User: The target is a DUF7344 domain-containing protein from Halobellus.

Target sequence: MVYSRNGADSSAERREDSEQLADDQLYQALASRTRRRLLFFLLDEKESTVETVATVLAGWNADETGSMSTAADRDKILLELSHNHLPRLEEAGLLSYDRQGGDLRIERLDPLLAALVSKSVDSERMPES

Starting antibody Fv, numbered sequentially along each chain: VH: EVQLQQSGAELVRPGALVKLSCKASGFYFSISRIHWVKQRPEQGLELIGWIKFLDGQTIYDPKFQDKASITADTSSNTAYLQLSSLTSEDTAVYYCARSPAGFLDYWGQGTTLTVSS VL: DIKMTQSPSSMSASLGESVTITCKASRDVYGWLSWYQQKPWKSPKTLIYYGSNLADGVPSRFSGSGSGQDYSLTISSLESDDTATYYCLQSYGDPFTFGSGTKLELK

The two are predicted to dock like this:
Amino acid sequence: MVYSRNGADSSAERREDSEQLADDQLYQALASRTRRRLLFFLLDEKESTVETVATVLAGWNADETGSMSTAADRDKILLELSHNHLPRLEEAGLLSYDRQGGDLRIERLDPLLAALVSKSVDSERMPES
Amino acid sequence: EVQLQQSGAELVRPGALVKLSCKASGFYFSISRIHWVKQRPEQGLELIGWIKFLDGQTIYDPKFQDKASITADTSSNTAYLQLSSLTSEDTAVYYCARSPAGFLDYWGQGTTLTVSS
Amino acid sequence: DIKMTQSPSSMSASLGESVTITCKASRDVYGWLSWYQQKPWKSPKTLIYYGSNLADGVPSRFSGSGSGQDYSLTISSLESDDTATYYCLQSYGDPFTFGSGTKLELK
Repeated sequence: MVYSRNGADSSAERREDSEQLADDQLYQALASRTRRRLLFFLLDEKESTVETVATVLAGWNADETGSMSTAADRDKILLELSHNHLPRLEEAGLLSYDRQGGDLRIERLDPLLAALVSKSVDSERMPES
Repeated sequence: EVQLQQSGAELVRPGALVKLSCKASGFYFSISRIHWVKQRPEQGLELIGWIKFLDGQTIYDPKFQDKASITADTSSNTAYLQLSSLTSEDTAVYYCARSPAGFLDYWGQGTTLTVSS
Repeated sequence: DIKMTQSPSSMSASLGESVTITCKASRDVYGWLSWYQQKPWKSPKTLIYYGSNLADGVPSRFSGSGSGQDYSLTISSLESDDTATYYCLQSYGDPFTFGSGTKLELK
């Protein structure tokens, strides 16, 4: 709930920057733990590849569970990224995705959005069990 | 909860080698960078470089490329800063700091290194 | 290396005043700019990240602004506890680089 609307909406010009956080579409894009982790990684790296991200996310899952990451785990994540997560993030304007080379680049983010992503990941503390 | 615990103060002679440590706890190390920062008495902060726990990749400020060596031991979640050929210019407090998404949010308490003849 | 030009190098101000510290980067850092407060004999403390986001536990009288190459930290309603040295850091390009610092003293 980061967007608040005044009683009279006469300020259409302000929608471009601050409205990104109030957009229901952006909230839905951020509703996935995988997408938040992906964005968190890119906030540090700025650019990466789909293969690198798949490897990082698989390793992150393995660290969380105390298990080993397998090629099958990575391949599953790679398919989910390509088929689901990256198209959603690109549609929401949060990153650019070059399907030919697999290159990813984070688009300029609203500072508050970047803070929400960072805070979300920080709250994913140690494994609970 | 997130903690960076640094090794104790060091008093060493010129020409010696020293290895400082920074033990991290309370966060996922596979995605984290540990930065080392130098501060000489009455001077500003200078970044030495950082290391990723994921693959051991390091980056150094060119100023420190021939002075510093940053390593990590993922089994103990500890990063190390090795300084060689010590001189009085190396007398400083050395901090480690975590970088989660492009800024330094947690800092160690600092390790004082004194290089004295 | 991206150079950070921080000014002023020192300043004095009275309780209740507002002050502004600036950092200029040698090229666009796209909002990857953070601010730190350091008191004598203490580790730096994060105040502001991504140019304008207030870190947890930092009073709202601290604010950050700017974009591109030009960034500012404003401290309103100065209190005696604000006596410290302030640093900016760009984290867009490697190696990350600090500004030279601004020592703030209250009169």

Expert: All structures and binding effects here are computed, and only experiments could confirm them.

User: The first trial pairs VH S99D and D105N in CDR-H3. S99 grazes target D44, and D105 has no steady contact. Is binding unchanged?

Expert: No, predicted binding goes down, so the starting design remains the working design. No reliable pose emerges. An aspartate near target D44 might be repelled, but either mutation could be responsible.

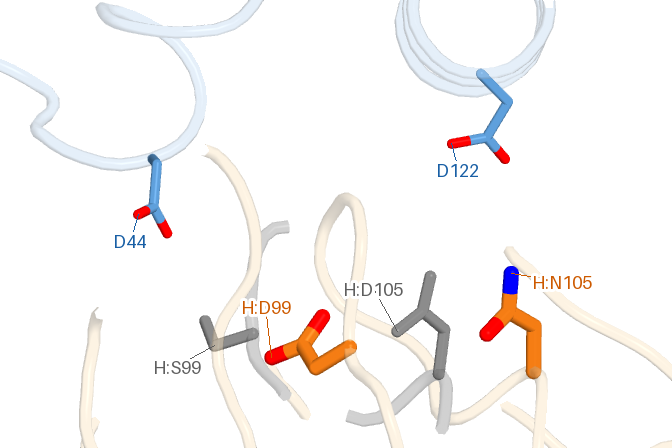
VH S99D and D105N with target D44 and D122, with old side chains in gray, new ones in orange and target residues in blue. The close-ups each come from a single predicted structure, whose polar contacts are dashed; the description keeps to bonds found in a majority of the models.

User: VH A101, in CDR-H3, rests against target F40. Could A101G give a tighter hold?

Expert: Yes, the modelled hold is tighter, and A101G joins the working design. The glycine backbone hydrogen-bonds to target D44. Losing the methyl probably lets the loop settle against that acid.

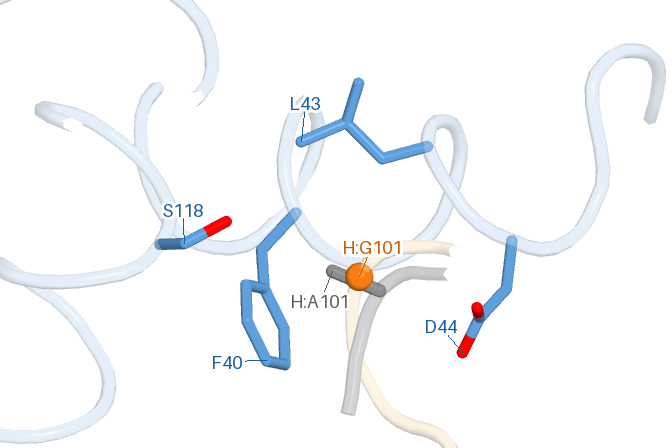
VH A101G with target F40, L43, D44 and S118.

User: VL framework residue Y49 packs against target A115, and VL D56 in CDR-L2 forms a salt bridge with target K119. How would you classify binding with Y49N and D56E?

Expert: Essentially unchanged in the prediction, and neither is kept. N49 loses the packing, E56 preserves the bridge, and the VH G26 backbone gains a hydrogen bond to target R125. Either acid seems able to reach the lysine.

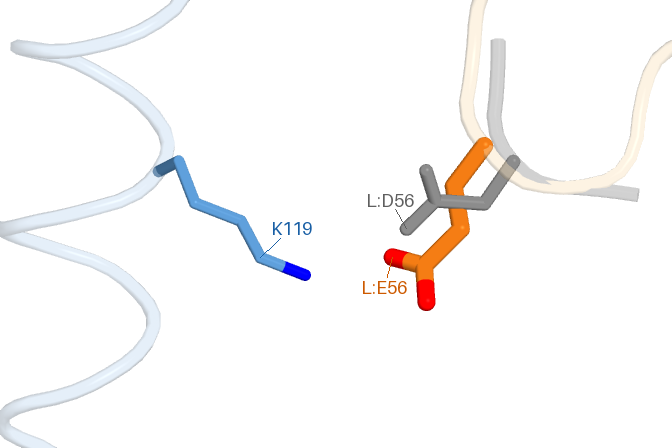
VL D56E with target K119.

User: VH K52 in CDR-H2 forms a salt bridge with target E45, while VL F96 in CDR-L3 brushes target K46. Does a variant with K52E and F96G hold on more tightly?

Expert: Seemingly not. Its predicted grip loosens sharply, with no dependable pose, and both are dropped. Facing E45 with another acid is a likely cause, though removing the phenylalanine ring could also unsettle the loops.

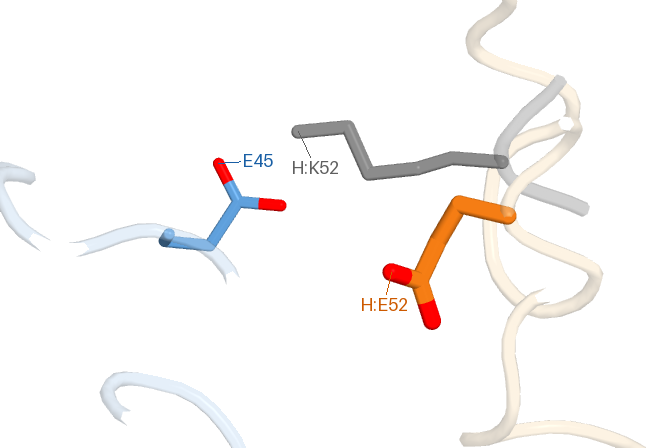
VH K52E with target E45.

User: VH S30, in CDR-H1, hydrogen-bonds to target D63. Does S30D leave binding as it is?

Expert: No, computed binding falls, so serine stays. D30 finds no steady partner, and VL W32 loses its hydrogen bond to the target L43 backbone. A carboxylate probably cannot replace a hydroxyl beside another acid.

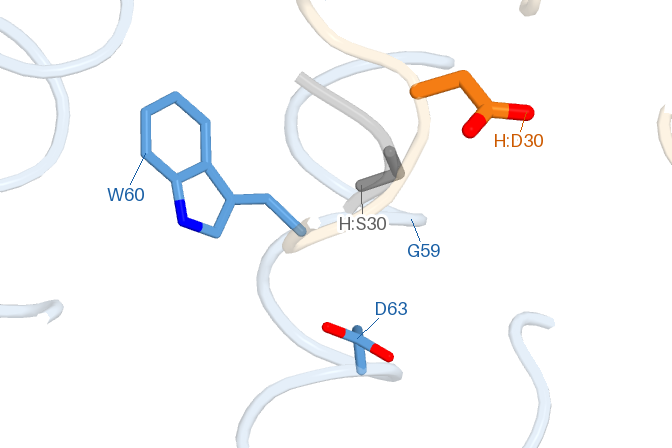
VH S30D with target G59, W60 and D63.

User: VL Y30 in CDR-L1 skims target Y3 and R108, and VL G51 in CDR-L2 has no steady contact. Could Y30E with G51Y tighten the hold?

Expert: Yes, a tighter hold is predicted, and both are carried forward. E30 forms a salt bridge with target R105, while Y51 hydrogen-bonds to target R108 and packs against P111. VL Y50 gains a hydrogen bond to the target L109 backbone, and VH R33 loses one to the D44 backbone. An acid plausibly suits this arginine-bearing patch, but the mutations' contributions cannot be separated.

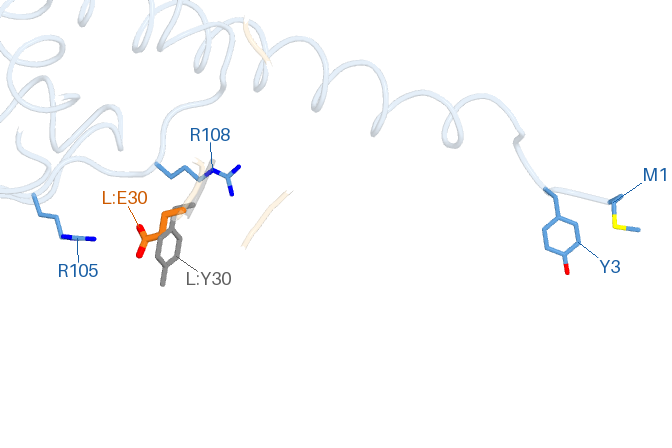
VL Y30E with target M1, Y3, R105 and R108.

User: VH Y28, in CDR-H1, lies against target W60, E64 and M126 and hydrogen-bonds to the R125 backbone. Does Y28F increase binding, decrease it or leave it unchanged?

Expert: The model shows a decrease, so tyrosine stays. F28 packs against W60 and R125 without the hydrogen bond. VL W32 also loses target I106, and VL Y51 its bond to R108. The hydroxyl may help seat the ring on this partly polar surface.

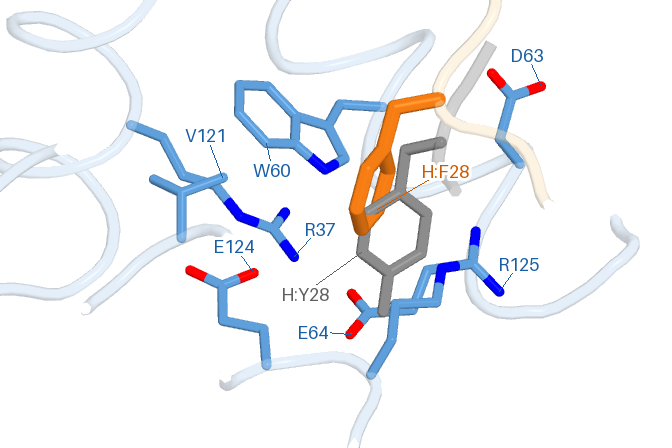
VH Y28F with target W60, D63, E64, E124 and R125.

User: VL W32, in CDR-L1, touches target L43, K46 and I106 and hydrogen-bonds to the L43 backbone. Does the W32Y variant grip more tightly?

Expert: By prediction, yes, and W32Y is adopted. Y32 keeps the hydrogen bond and the K46 packing, and VL D28 gains a salt bridge with target R108. VH Y28 trades its bond to target R125 for packing, VH R98 comes close to that like charge, and VL Y51 loses its bond to R108. The smaller ring may fit better, though these mixed changes leave the reason unclear.

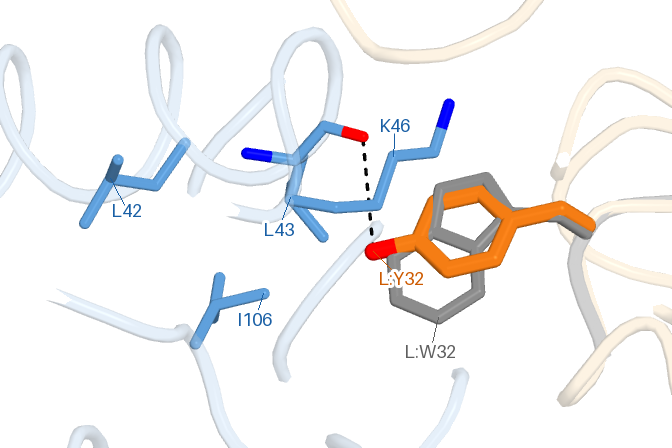
VL W32Y with target L42, L43, K46 and I106.

User: VH P100, in CDR-H3, packs against target F40. Is binding the same with P100G?

Expert: No, predicted binding rises, and P100G enters the working design. G100 only grazes target F40 and D44, while VH Y28 and S30 lose packing against target R125 and G59, respectively. The contacts do not explain the gain, but removing proline may relieve loop strain.

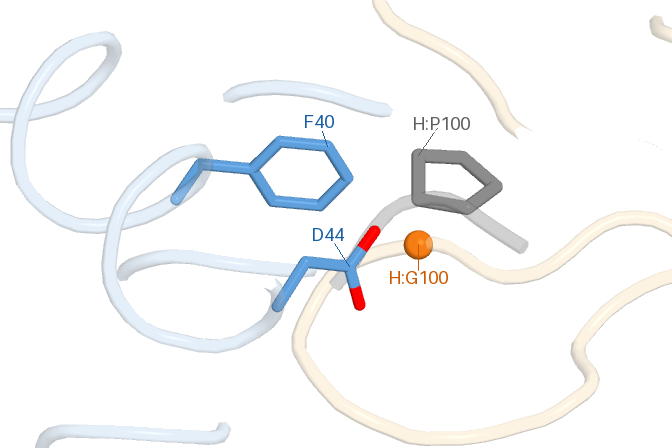
VH P100G with target F40 and D44.

User: Neither VH S32 in CDR-H1 nor VL G31 in CDR-L1 has a steady contact. Might S32R with G31I strengthen the hold?

Expert: Yes, the computed hold is tighter, and both are kept. R32 lies against target F40, and I31 against L109 and P111. VH F29 and S30 gain contacts with target D63, and VH Y28 with M126. VL Y50 loses target L109, and VL N53 its bond to the P111 backbone. Covering nonpolar surface probably helps, though neither mutation can take sole credit.

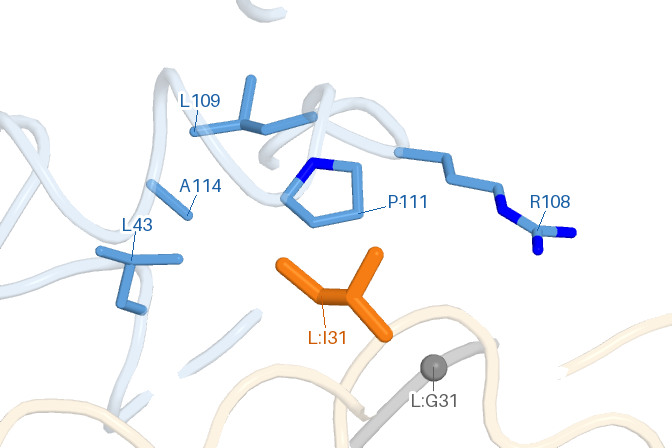
VL G31I with target L43, R108, L109, P111 and A114.

User: VL Y51 packs against target P111. How does Y51S affect binding?

Expert: Predicted binding is about the same, and Y51 stays. Serine barely reaches P111, but VH I31 picks up target V56 and VL Y50 picks up L43. The ring appears dispensable in this design.

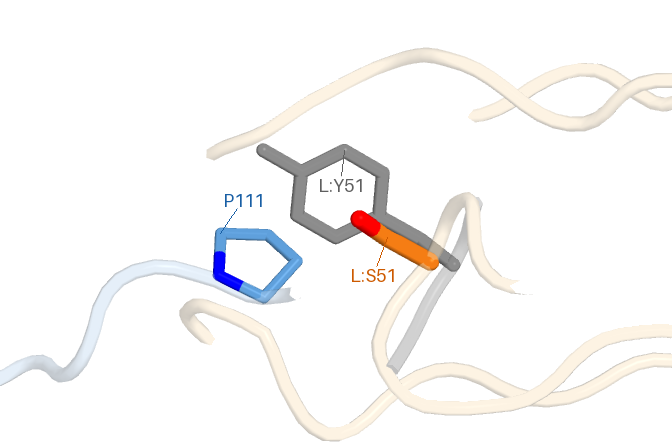
VL Y51S with target P111.

User: VH Y28 now packs against target D63, E64, E124, R125 and M126, and VL Y32 against L43 and K46. Does a variant with Y28R and Y32S hold on more tightly?

Expert: Apparently not. Its modelled grip loosens, and both tyrosines stay. R28 touches only D63, bonding to its backbone, and S32 hydrogen-bonds to K46. VH F29 and S30 lose their backbone bonds to D63, although VH R32 gains a salt bridge with target D122. The new polar contacts probably cannot replace the aromatic packing, but the blame cannot be divided.

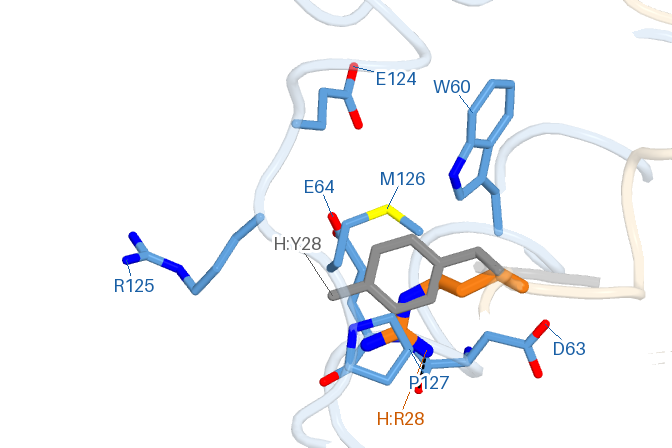
VH Y28R with target W60, D63, E64, E124, R125 and M126.

User: In CDR-H3, VH R98 forms a salt bridge with target D122, and the G102 backbone hydrogen-bonds to target D44. Do R98K and G102S leave binding unchanged?

Expert: Yes, roughly unchanged in the prediction, and neither is adopted. Both contacts survive, S102 adds hydrogen bonds to target K46 and the L43 backbone, and VH R32 reaches D122. VH F29 and S30 lose their backbone bonds to target D63, which may offset the gains.

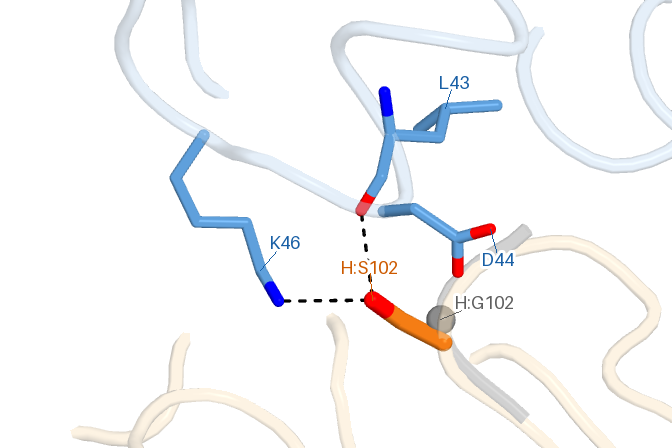
VH G102S with target L43, D44 and K46.

User: The VH G100 backbone now hydrogen-bonds to target S118, and VL Y50 in CDR-L2 covers target P111, A114 and A115. Could G100D with Y50S give a tighter hold?

Expert: No, the predicted hold is far looser, and both are discarded. D100 touches target F40 but loses the S118 bond and sits near acidic D122, while S50 keeps only P111. VH F29 and S30 also let go of target D63. Repulsion and lost packing may both outweigh gains elsewhere, such as VH R32 pairing with D122.

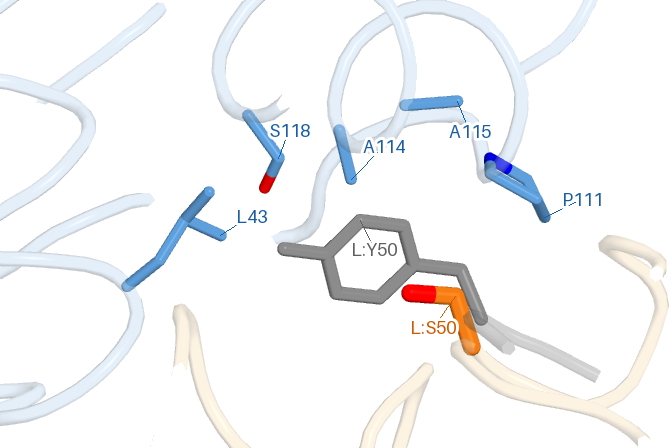
VL Y50S with target L43, P111, A114, A115 and S118.

User: VL S52, in CDR-L2, just brushes target P111. How would you classify S52D?

Expert: Computed binding is essentially unchanged, so serine stays. D52 also barely meets P111, and VL N53 regains its hydrogen bond to that residue's backbone. The position seems too peripheral for the charge to matter.

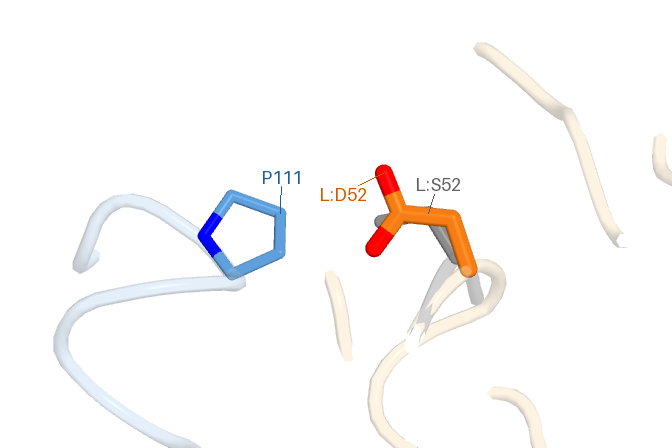
VL S52D with target P111.

User: Which design is best overall, and what does this target want?

Expert: The best carries VH S32R, P100G and A101G with VL Y30E, G31I, W32Y and G51Y. It is predicted to bind far better than the start, with a confidently modelled interface.

Final sequence: VH: EVQLQQSGAELVRPGALVKLSCKASGFYFSIRRIHWVKQRPEQGLELIGWIKFLDGQTIYDPKFQDKASITADTSSNTAYLQLSSLTSEDTAVYYCARSGGGFLDYWGQGTTLTVSS VL: DIKMTQSPSSMSASLGESVTITCKASRDVEIYLSWYQQKPWKSPKTLIYYYSNLADGVPSRFSGSGSGQDYSLTISSLESDDTATYYCLQSYGDPFTFGSGTKLELK

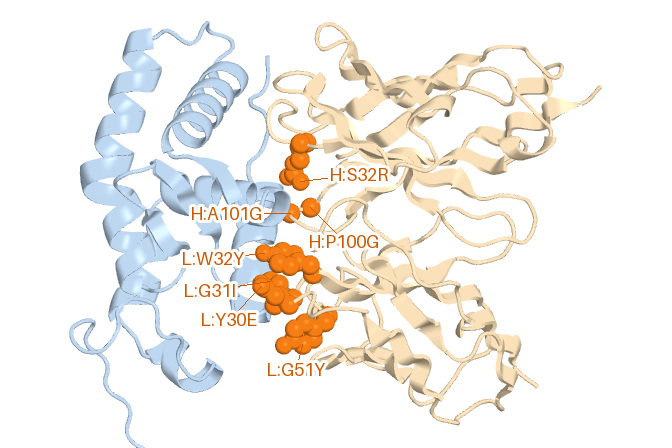
The final complex, with the target in pale blue, the binder in pale orange and side chains that differ from the start as orange spheres.

The predictions favor positive residues facing the target's acids, with VH R33 and K52 at E45 and VH R98 at D122. They favor acids facing its basic residues, with VL D28 and E30 near R108 and VL D56 at K119. Glycines at VH 100 and 101 suit the loop whose backbone meets target D44 and S118.

For packing, they favor tyrosine at VH 28, against target D63, E64 and E124 to M126, and at VL 32, against L43 and K46. VL I31 and Y50 cover the nonpolar patch from target L109 to A115, and VH I31 and R32 cover F40. VL 51 and 52 appear more tolerant.

The predictions argue against an acid at VH 30 and against removing the VH Y28 hydroxyl. Less certainly, since the evidence comes from paired mutations, they also disfavor acids at VH 52, 99 and 100, and shrinking VL Y32 or Y50 to serine.